A tryptophan on one of the target's helices offers its broad ring to the binder, near a strand that carries a lysine and two aspartates. The target is a polymerase beta nucleotidyltransferase domain-containing protein from Enterobacterales, and the binder is a nanobody, whose binding loops are called CDR1, CDR2 and CDR3.

Target sequence: MKVADNKDIPLPGSVEIQPEFWLVIEDVVSRLTLSFHEIIHSIYVYGSVAEGRAKTGKSDLDMTIIFRQKLAQTTTEQLAKIHAELERNNSTVSKIDFDCGFLEEVLSQDNILSWGYWLKHHCRCVYGEDLSQYFQPFKPSRAIAVAVNGDFQQVLSRLITQMKMSSDVIKKQQLLCSAARKLIRSTNILRNEQDDEWPDSLNEHRNWFIARYPSLEKDIDDLMAIGTGGRGNLDDYEKRLITFASWLNAEFLRY

Starting nanobody: EVQLVESGGGLVQPGGSLRLSCAASGFTVLLFNMYWVRQAPGKGLEWVSEIKKLTTTTKYADSVEGRFTISRDNAKNTLYLQMNSLRPEDTAVYYCAKSGPFSPFSGGSIDSRGQGTLVTVSS

The predicted pose of the binder on its target:
């Protein structure tokens, strides 16, 4: 009889944020708190800046802002104006992205696998009280895999539509690469509930998939070639992605 | 509860114009990426246009660029699609759609959509 493992999904690292991006974070926090001090609960950073690997002028600044309550329309319009000012004043980043939530929804039982997982495993608090401390680290589960990657057919459809509508071959290749990477990560939705591993890299996802579906090794390796920038016929790649996504959906529905 | 209600579809001749509306409730449209997508008879969903949260930045499928304009009225919490120079290929059910709350997970996917409004372009 298998005993459940106590392994937790890794927390965000504490890698040093690059000094020039930290200056941008400080400008954003200062501007937001000047205008919204009494209604902001906490502010977080995620993505390449949070991971210490941002590239000047190319990387986005991705932030999550939690308000104490739902924003009034006029306050939301003020936020949009401040956002535009911050983007104009901070050329270090290519864009500034704000994900906005409020305490009641963030702490809602219905949002544990969305907001709770997000704050605990992807966000680093840079202002206010860190809400992630109210959530235990999450354990590997099919429910989380589905919450993160269950949208793979919608994402694939959008990327293929964008690829077909582009005239730029390089952009088409990038879109197919992104689609392949999404599908490879989405195979995690087929996990057994007792599995205690949480694959992170594409290779980890591939190896974990092959251990369960050895007859599909060629199929996943074709996706790996696309996802790592392999050259080839774009129509063939599209067909392989669609075929694999259809299989993945059908296999998941058997569970 | 999130609701999206599309209206403004109908029968129009080639070269004509229509303006679609999407009344939103249960969320603030300015805080989410908003999309127009369409589904022609017997086909899957096709992305048509996007307006980015907190900005006026817009993006269009190549097939509609220059003819269609997405816009947002924040005071009415309403999304619009102005469609000009309509072609028979534009015949579809048009849906407005909302992204999820987190850009990395749901930035490109549809979290919610309405029931749709039919646009028929024919002689």
């Amino acid at each position: 009889m298998k005993v459940a493992d106590n392994k937790d999904i890794p927390l965000p690292g504490s890698v040093e944020i690059q000094p020039e991006f930290w200056l941008v974070i400080e400008d954003v926090v200062s501007r937001l708190t000047l205008s919204f001090h009494e209604i902001i609960h906490s502010i977080y950073v995620y993505g390449s800046v949070a991971e210490g690997r941002a590239k000047t002028g190319k990387s986005d600044l991705d932030m999550t802002i939690i308000f104490r309550q739902k924003l009034a329309q006029t306050t939301t319009e003020q936020l949009a104006k401040i956002h535009a000012e911050l983007e104009r004043n901070n050329s270090t980043v290519s864009k500034i992205d704000f994900d906005c939530g409020f305490l009641e929804e963030v702490l809602s039982q219905d949002n544990i696998l969305s907001w709770g997982y997000w704050l605990k495993h992807h966000c680093r608090c840079v202002y206010g009280e860190d809400l992630s401390q109210y959530f235990q680290p999450f354990k590997p589960s099919r429910a989380i895999a589905v919450a993160v990657n269950g949208d793979f057919q919608q994402v694939l459809s959008r990327l293929i539509t964008q690829m077909k509508m582009s005239s730029d071959v390089i952009k088409k290749q990038q879109l197919l690469c992104s689609a392949a990477r999404k599908l490879i990560r989405s195979t995690n939705i087929l996990r057994n509930e007792q599995d205690d591993e949480w694959p992170d890299s594409l290779n980890e996802h591939r190896n974990w998939f092959i251990a369960r579906y050895p007859s599909l090794e060629k199929d996943i390796d074709d996706l790996m070639a696309i996802g790592t920038g392999g050259r080839g016929n774009l129509d063939d790649y599209e067909k392989r992605l669609i075929t694999f996504a259809s299989w993945l959906n059908a296999e998941f529905l058997r569970y | 509860e999130v609701q999206l209600v599309e209206s403004g579809g109908g029968l129009v001749q080639p070269g004509g114009s229509l303006r679609l509306s999407c009344a939103a409730s249960g969320f603030t449209v300015l805080l989410f990426n908003m999309y127009w997508v369409r589904q022609a008879p017997g086909k899957g969903l096709e992305w048509v246009s996007e307006i980015k949260k907190l900005t006026t930045t817009t993006k269009y499928a190549d097939s509609v660029e220059g003819r269609f304009t997405i816009s947002r009225d924040n005071a009415k919490n309403t999304l619009y699609l102005q469609m000009n120079s309509l072609r028979p290929e534009d015949t579809a059910v048009y849906y407005c759609a909302k992204s999820g709350p987190f850009s990395p997970f749901s930035g490109g996917s549809i979290d919610s959509r309405g029931q749709g409004t039919l646009v028929t372009v024919s002689s």

Every verdict on binding is a prediction drawn from a computed structure, and nothing is measured. Numbering runs sequentially along each chain, without an antibody scheme. Each step alters the template, meaning the best design so far, and is compared with it.

## Step 1: Position 54

Q: How does L54R, in CDR2, change binding to the target?

A: It is predicted to erode binding severely. The binder's Leu54 nestles against the target's Leu79, Ala80, His83 and Phe98, a largely nonpolar patch that probably suits a long, charged side chain poorly. The variant cannot be placed reliably on the target, so its contacts are unknown. Leucine stays.

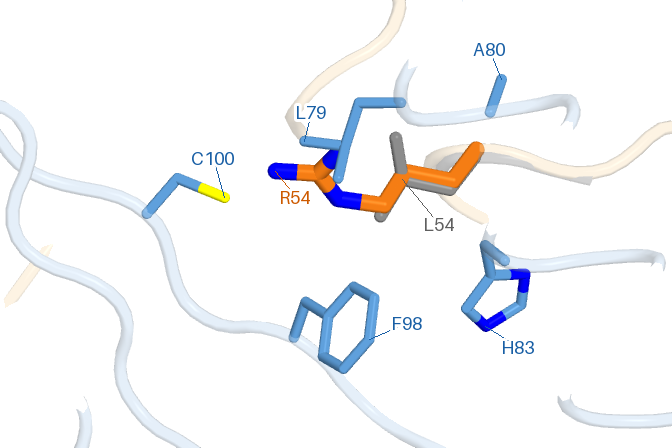
L54R is overlaid on the template's pose, with the old side chain gray, the new one orange, and target residues including Leu79, His83 and Phe98 blue. Throughout, dashed lines are the polar contacts of just the one model drawn; the discussion ignores those that don't recur across predictions.

## Step 2: Positions 30 and 110

Q: How does L30R/I110Y rate as a modification?

A: Most likely very harmful to predicted binding. In the template, Leu30 of CDR1 rests on the target's helical Thr76, Glu77 and Ala80, while Ile110 of CDR3 only grazes the target's Gln154. Losing the leucine's fit may be the cause, but the variant yields no dependable structure, and neither substitution is tested alone. Both are dropped.

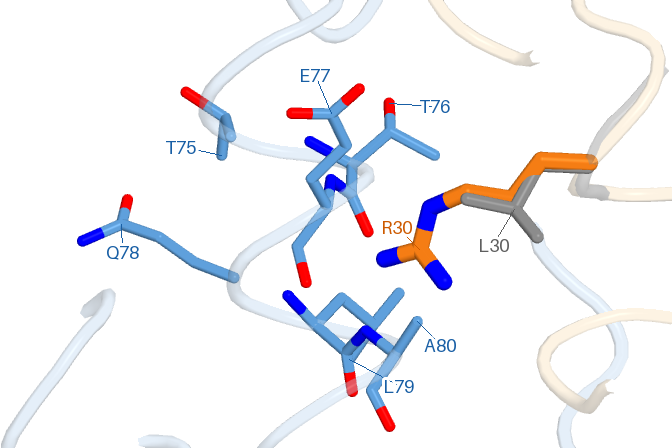
L30R is laid onto the template's pose beside the target's Thr76, Glu77 and Ala80.

## Step 3: Position 105

Q: Is F105N, in CDR3, a gain-of-affinity substitution?

A: No, predicted affinity falls sharply. The binder's Phe105 lies against the target's Tyr117, Trp118, His122 and Val148. A small polar amide presumably cannot replace a phenyl ring on this aromatic, nonpolar surface, although the variant's placement is too uncertain to show it. The template keeps phenylalanine.

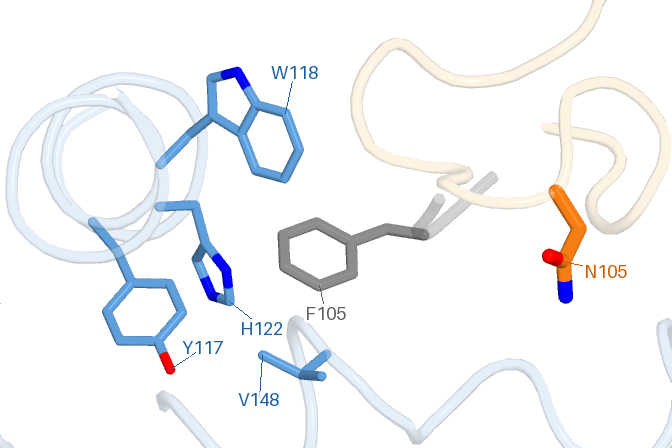
F105N is superimposed on the template's pose near the target's Tyr117, Trp118, His122 and Val148.

## Step 4: Position 52

Q: Should the K52E variant be considered a downgrade from the template?

A: No, it is a predicted upgrade. Lys52 in CDR2 holds a positive charge close to the target's Lys95, and glutamate forms a salt bridge with that same lysine. Turning repulsion into attraction is the likely reason for the gain. K52E joins the template.

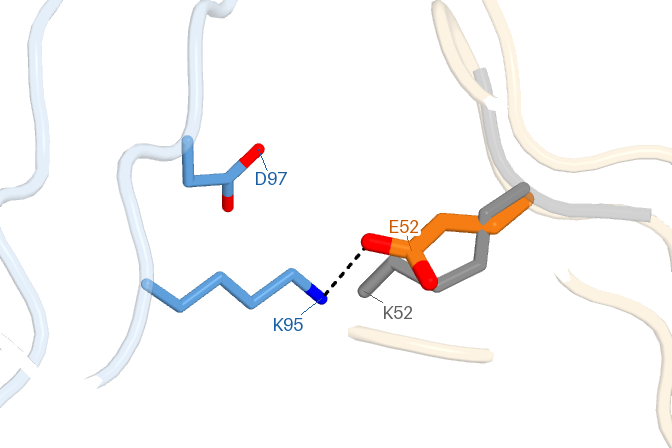
K52E is shown with the target's Lys95 and Asp97.

## Step 5: Position 109

Q: What does S109R, in CDR3, do to binding?

A: It leaves predicted binding about as it is. Serine touches the target's Asp151 and hydrogen-bonds to it. Arginine still leans on Asp151, but bonds to the backbone of the target's Ala147 and makes no salt bridge. The exchange appears to be even, and serine remains.

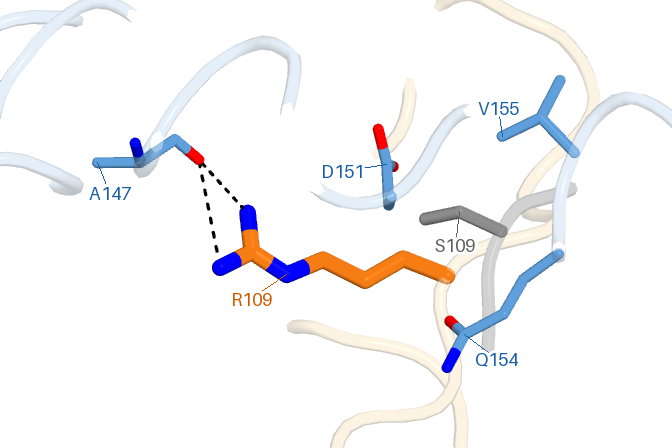
S109R is shown with the target's Ala147, Asp151, Gln154 and Val155.

## Step 6: Position 103

Q: How should we rate S103N, in CDR3?

A: Neutral, most likely, for modelled binding. Ser103 has no consistent partner in this template. Asparagine reaches the target's Trp118 and hydrogen-bonds to the backbone of its Val148, while the binder's Gly107 backbone gains a bond to the target's Arg158. The contacts do not explain why these additions bring no benefit. The template is unchanged.

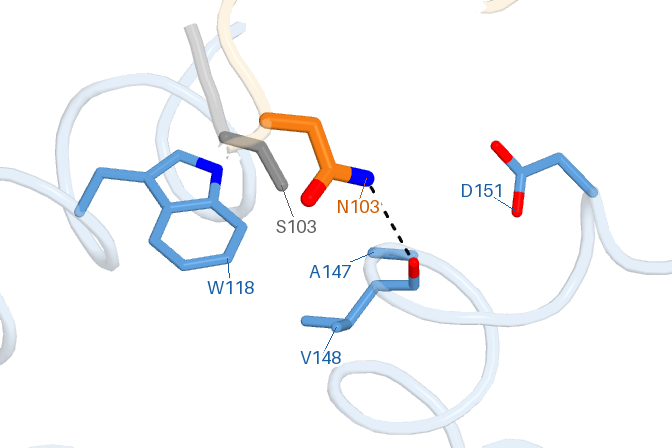
S103N appears beside the target's Trp118, Ala147, Val148 and Asp151.

## Step 7: Position 102

Q: Does F102W, in CDR3, raise affinity?

A: No, it reduces predicted affinity. Phenylalanine and tryptophan both sit against the target's Ser114, Trp115 and Trp118, so the partners alone give no explanation. The larger ring system may fit that space less comfortably. The substitution is set aside.

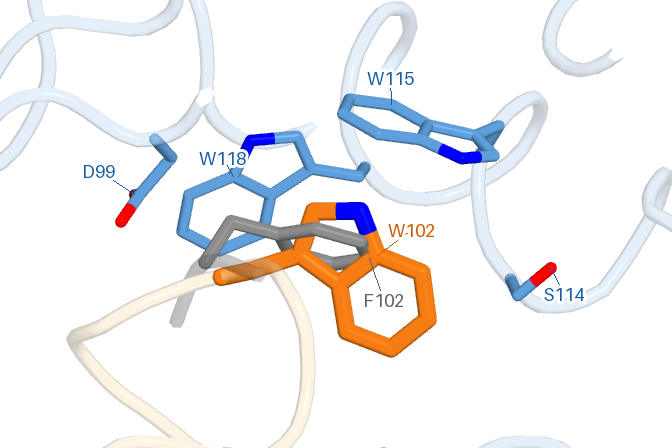
F102W is shown with the target's Asp99, Ser114, Trp115 and Trp118.

## Step 8: Position 109

Q: Would S109N count as a downgrade from the template?

A: No, the prediction is essentially a lateral move. Asparagine stays against the target's Asp151 but lacks serine's hydrogen bond, and the binder's Ile110 settles onto the target's Gln154. Together with S109R, this suggests that the serine's bond is dispensable. The template again keeps serine.

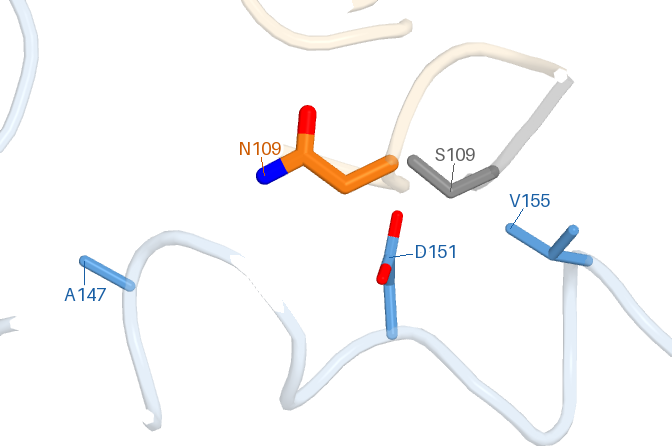
S109N appears beside the target's Ala147, Asp151 and Val155.

## Step 9: Position 28

Q: How does T28Q, in CDR1, affect binding?

A: It boosts predicted binding. Threonine simply rests on the target's Thr76. Glutamine keeps that contact and adds hydrogen bonds to Thr76 and to the backbone of Leu71 in a nearby target loop. Its extra length probably brings the amide to partners that threonine cannot reach. T28Q is carried forward.

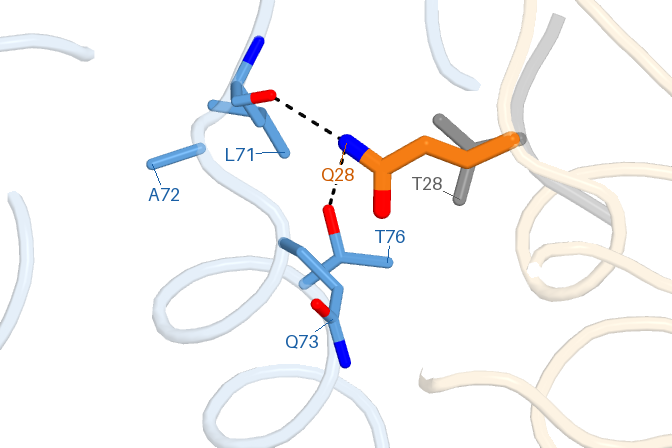
T28Q is shown with the target's Leu71, Ala72, Gln73 and Thr76.

## Step 10: Positions 102 and 109

Q: How does F102I/S109Y rate as a change to CDR3?

A: Beneficial, most likely, for predicted binding. Isoleucine keeps phenylalanine's contacts with the target's Ser114, Trp115 and Trp118, but no longer touches its Asp99. Tyrosine lies on the target's Gln154, whereas serine lies on Asp151.

Elsewhere, the binder's Phe105 gains contact with the target's Ser114, and the binder's Gly107 backbone bonds to Asp151. The binder's Lys59 is no longer near the like charge of the target's Arg158, and the binder's Asp62 leaves the target's Lys164. The loop may be better seated overall, but neither substitution can take the credit alone. Both enter the template.

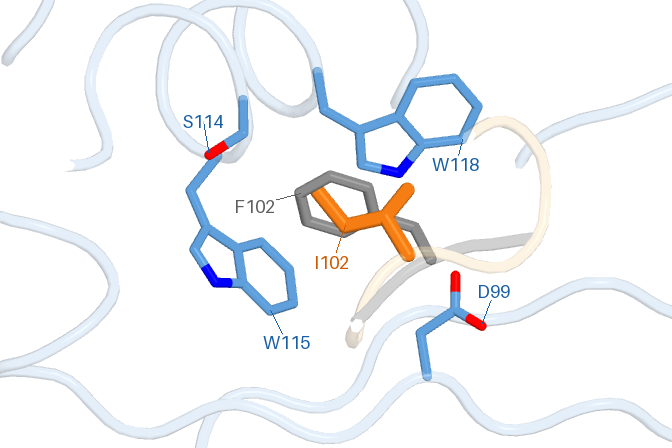
F102I is shown with the target's Asp99, Ser114, Trp115 and Trp118.

## Step 11: Position 55

Q: Is T55Y, in CDR2, a gain-of-affinity substitution?

A: No, computed affinity drops. Threonine only brushes the target's His83, whereas tyrosine spreads over its His83, Glu87 and Lys95 and hydrogen-bonds to Glu87. The binder's Gln28 also picks up the target's Gln73, but the binder's Leu54 loses the target's Leu79. The bulky ring may unsettle the neighboring leucine, at a cost that outweighs the new contacts. Threonine stays.

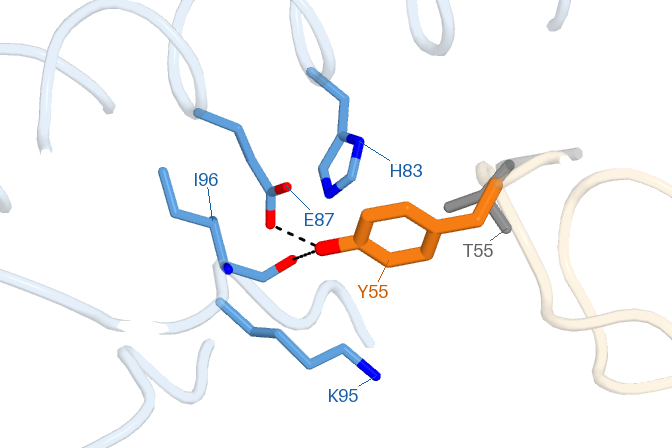
T55Y appears beside the target's His83, Glu87, Lys95 and Ile96.

## Step 12: Position 102

Q: Is the I102N variant a downgrade from the template?

A: Yes, a large predicted downgrade. Isoleucine covers the target's Ser114, Trp115 and Trp118, while asparagine hardly reaches Trp115. The binder's Tyr35 also leaves the target's Arg158, and the binder's Glu50 and Ser103 lose hydrogen bonds to the target's Gln162 and Asp97, respectively. Since the two side chains are broadly similar in size, polarity is the likely problem. Isoleucine is retained.

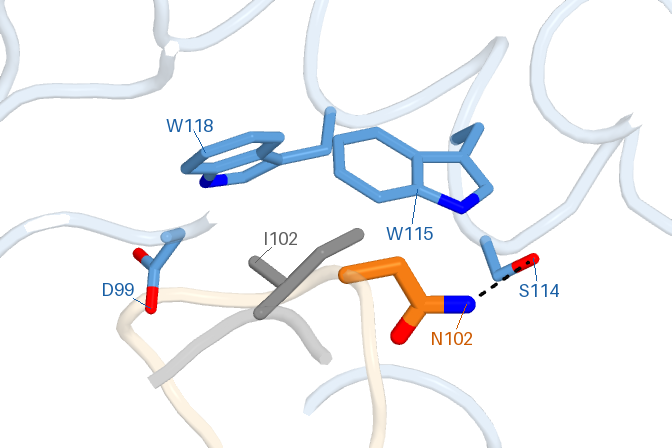
I102N is shown with the target's Asp99, Ser114, Trp115 and Trp118.

## Step 13: Positions 105 and 109

Q: How does F105L/Y109A, in CDR3, change binding?

A: It erodes predicted binding. Phenylalanine spans the target's Ser114, Trp118 and Val148, but leucine meets only Trp118. Alanine trades tyrosine's contact with the target's Gln154 for its Arg158 and Leu159. The binder's Tyr35 and Trp47 come away from Arg158, and the binder's Glu50 loses its bond to the target's Gln162. A need for the ring at 105 would agree with F105N, though either substitution could contribute. Neither is kept.

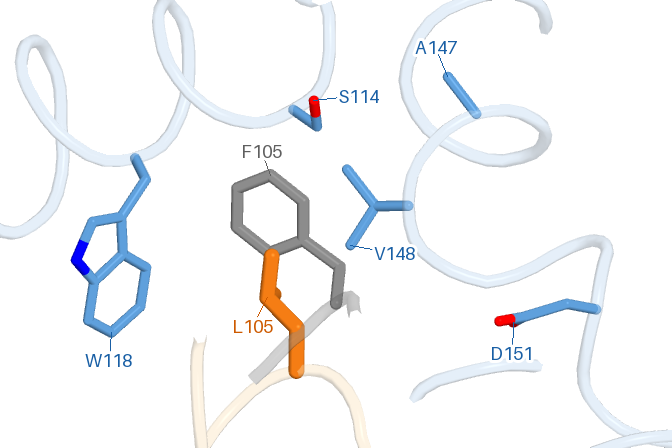
F105L is shown with target residues including Ser114, Trp118 and Val148.

## Step 14: Position 53

Q: How should we rate K53N, in CDR2?

A: Most likely very harmful to expected binding. Lysine forms salt bridges with Asp97 and Asp99 on the target's strand and hydrogen-bonds to the backbone of Phe98 between them. Asparagine keeps only the backbone bond, so the missing charge is the probable cause.

Other contacts shift too. The binder's Trp47, Lys59 and Pro101 leave the target's Arg158, Gln162 and Trp115, respectively, and new contacts with the target's Gln73 and Met165 evidently do not compensate. Lysine stays.

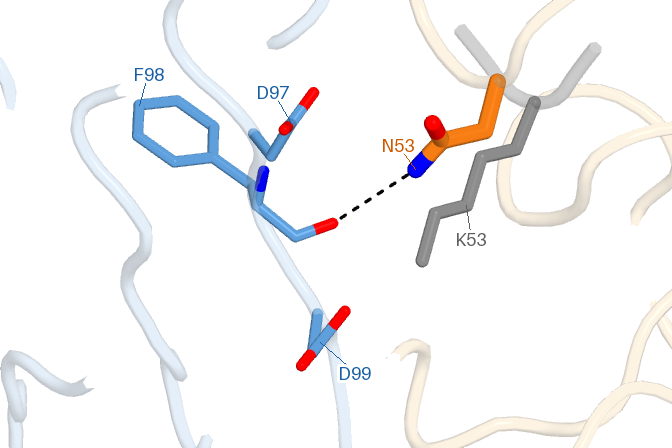
K53N is shown with the target's Asp97, Phe98 and Asp99.

## The design and its target

The best design carries T28Q/K52E/F102I/S109Y. It is predicted to bind far better than the starting nanobody, and its interface is modelled with confidence.

Final sequence: EVQLVESGGGLVQPGGSLRLSCAASGFQVLLFNMYWVRQAPGKGLEWVSEIEKLTTTTKYADSVEGRFTISRDNAKNTLYLQMNSLRPEDTAVYYCAKSGPISPFSGGYIDSRGQGTLVTVSS

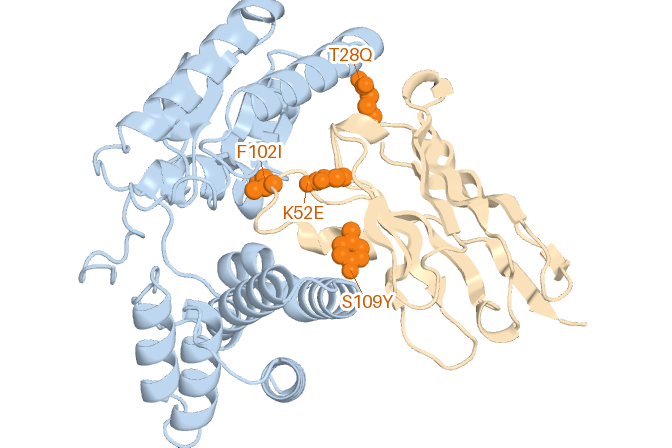
The whole final complex shows the target in pale blue and the binder in pale orange, with side chains that differ from the start as orange spheres.

Around the target's Trp115 and Trp118, the predictions favor nonpolar CDR3 side chains: phenylalanine at 105, and isoleucine or phenylalanine at 102, where tryptophan seems too large and asparagine too polar. Along the target's strand they favor complementary charges in CDR2, with Glu52 facing the target's Lys95 and Lys53 bridging its Asp97 and Asp99. On the adjoining helix they favor the binder's Leu54 against Leu79 and Ala80, and its Gln28 bonded to Thr76. Leu30 in the binder may matter too, although it is never tested alone.

Binder position 109 appears tolerant, with tyrosine favored only as part of a pair, and position 103 accepts serine or asparagine. The predictions argue against arginine at 54, a bulky ring at 55, a positive charge at 52, and asparagine at 53, 102 or 105. Extra contacts alone do not reliably improve predicted binding, so the favored design preserves the nonpolar fit and the charge pairs first.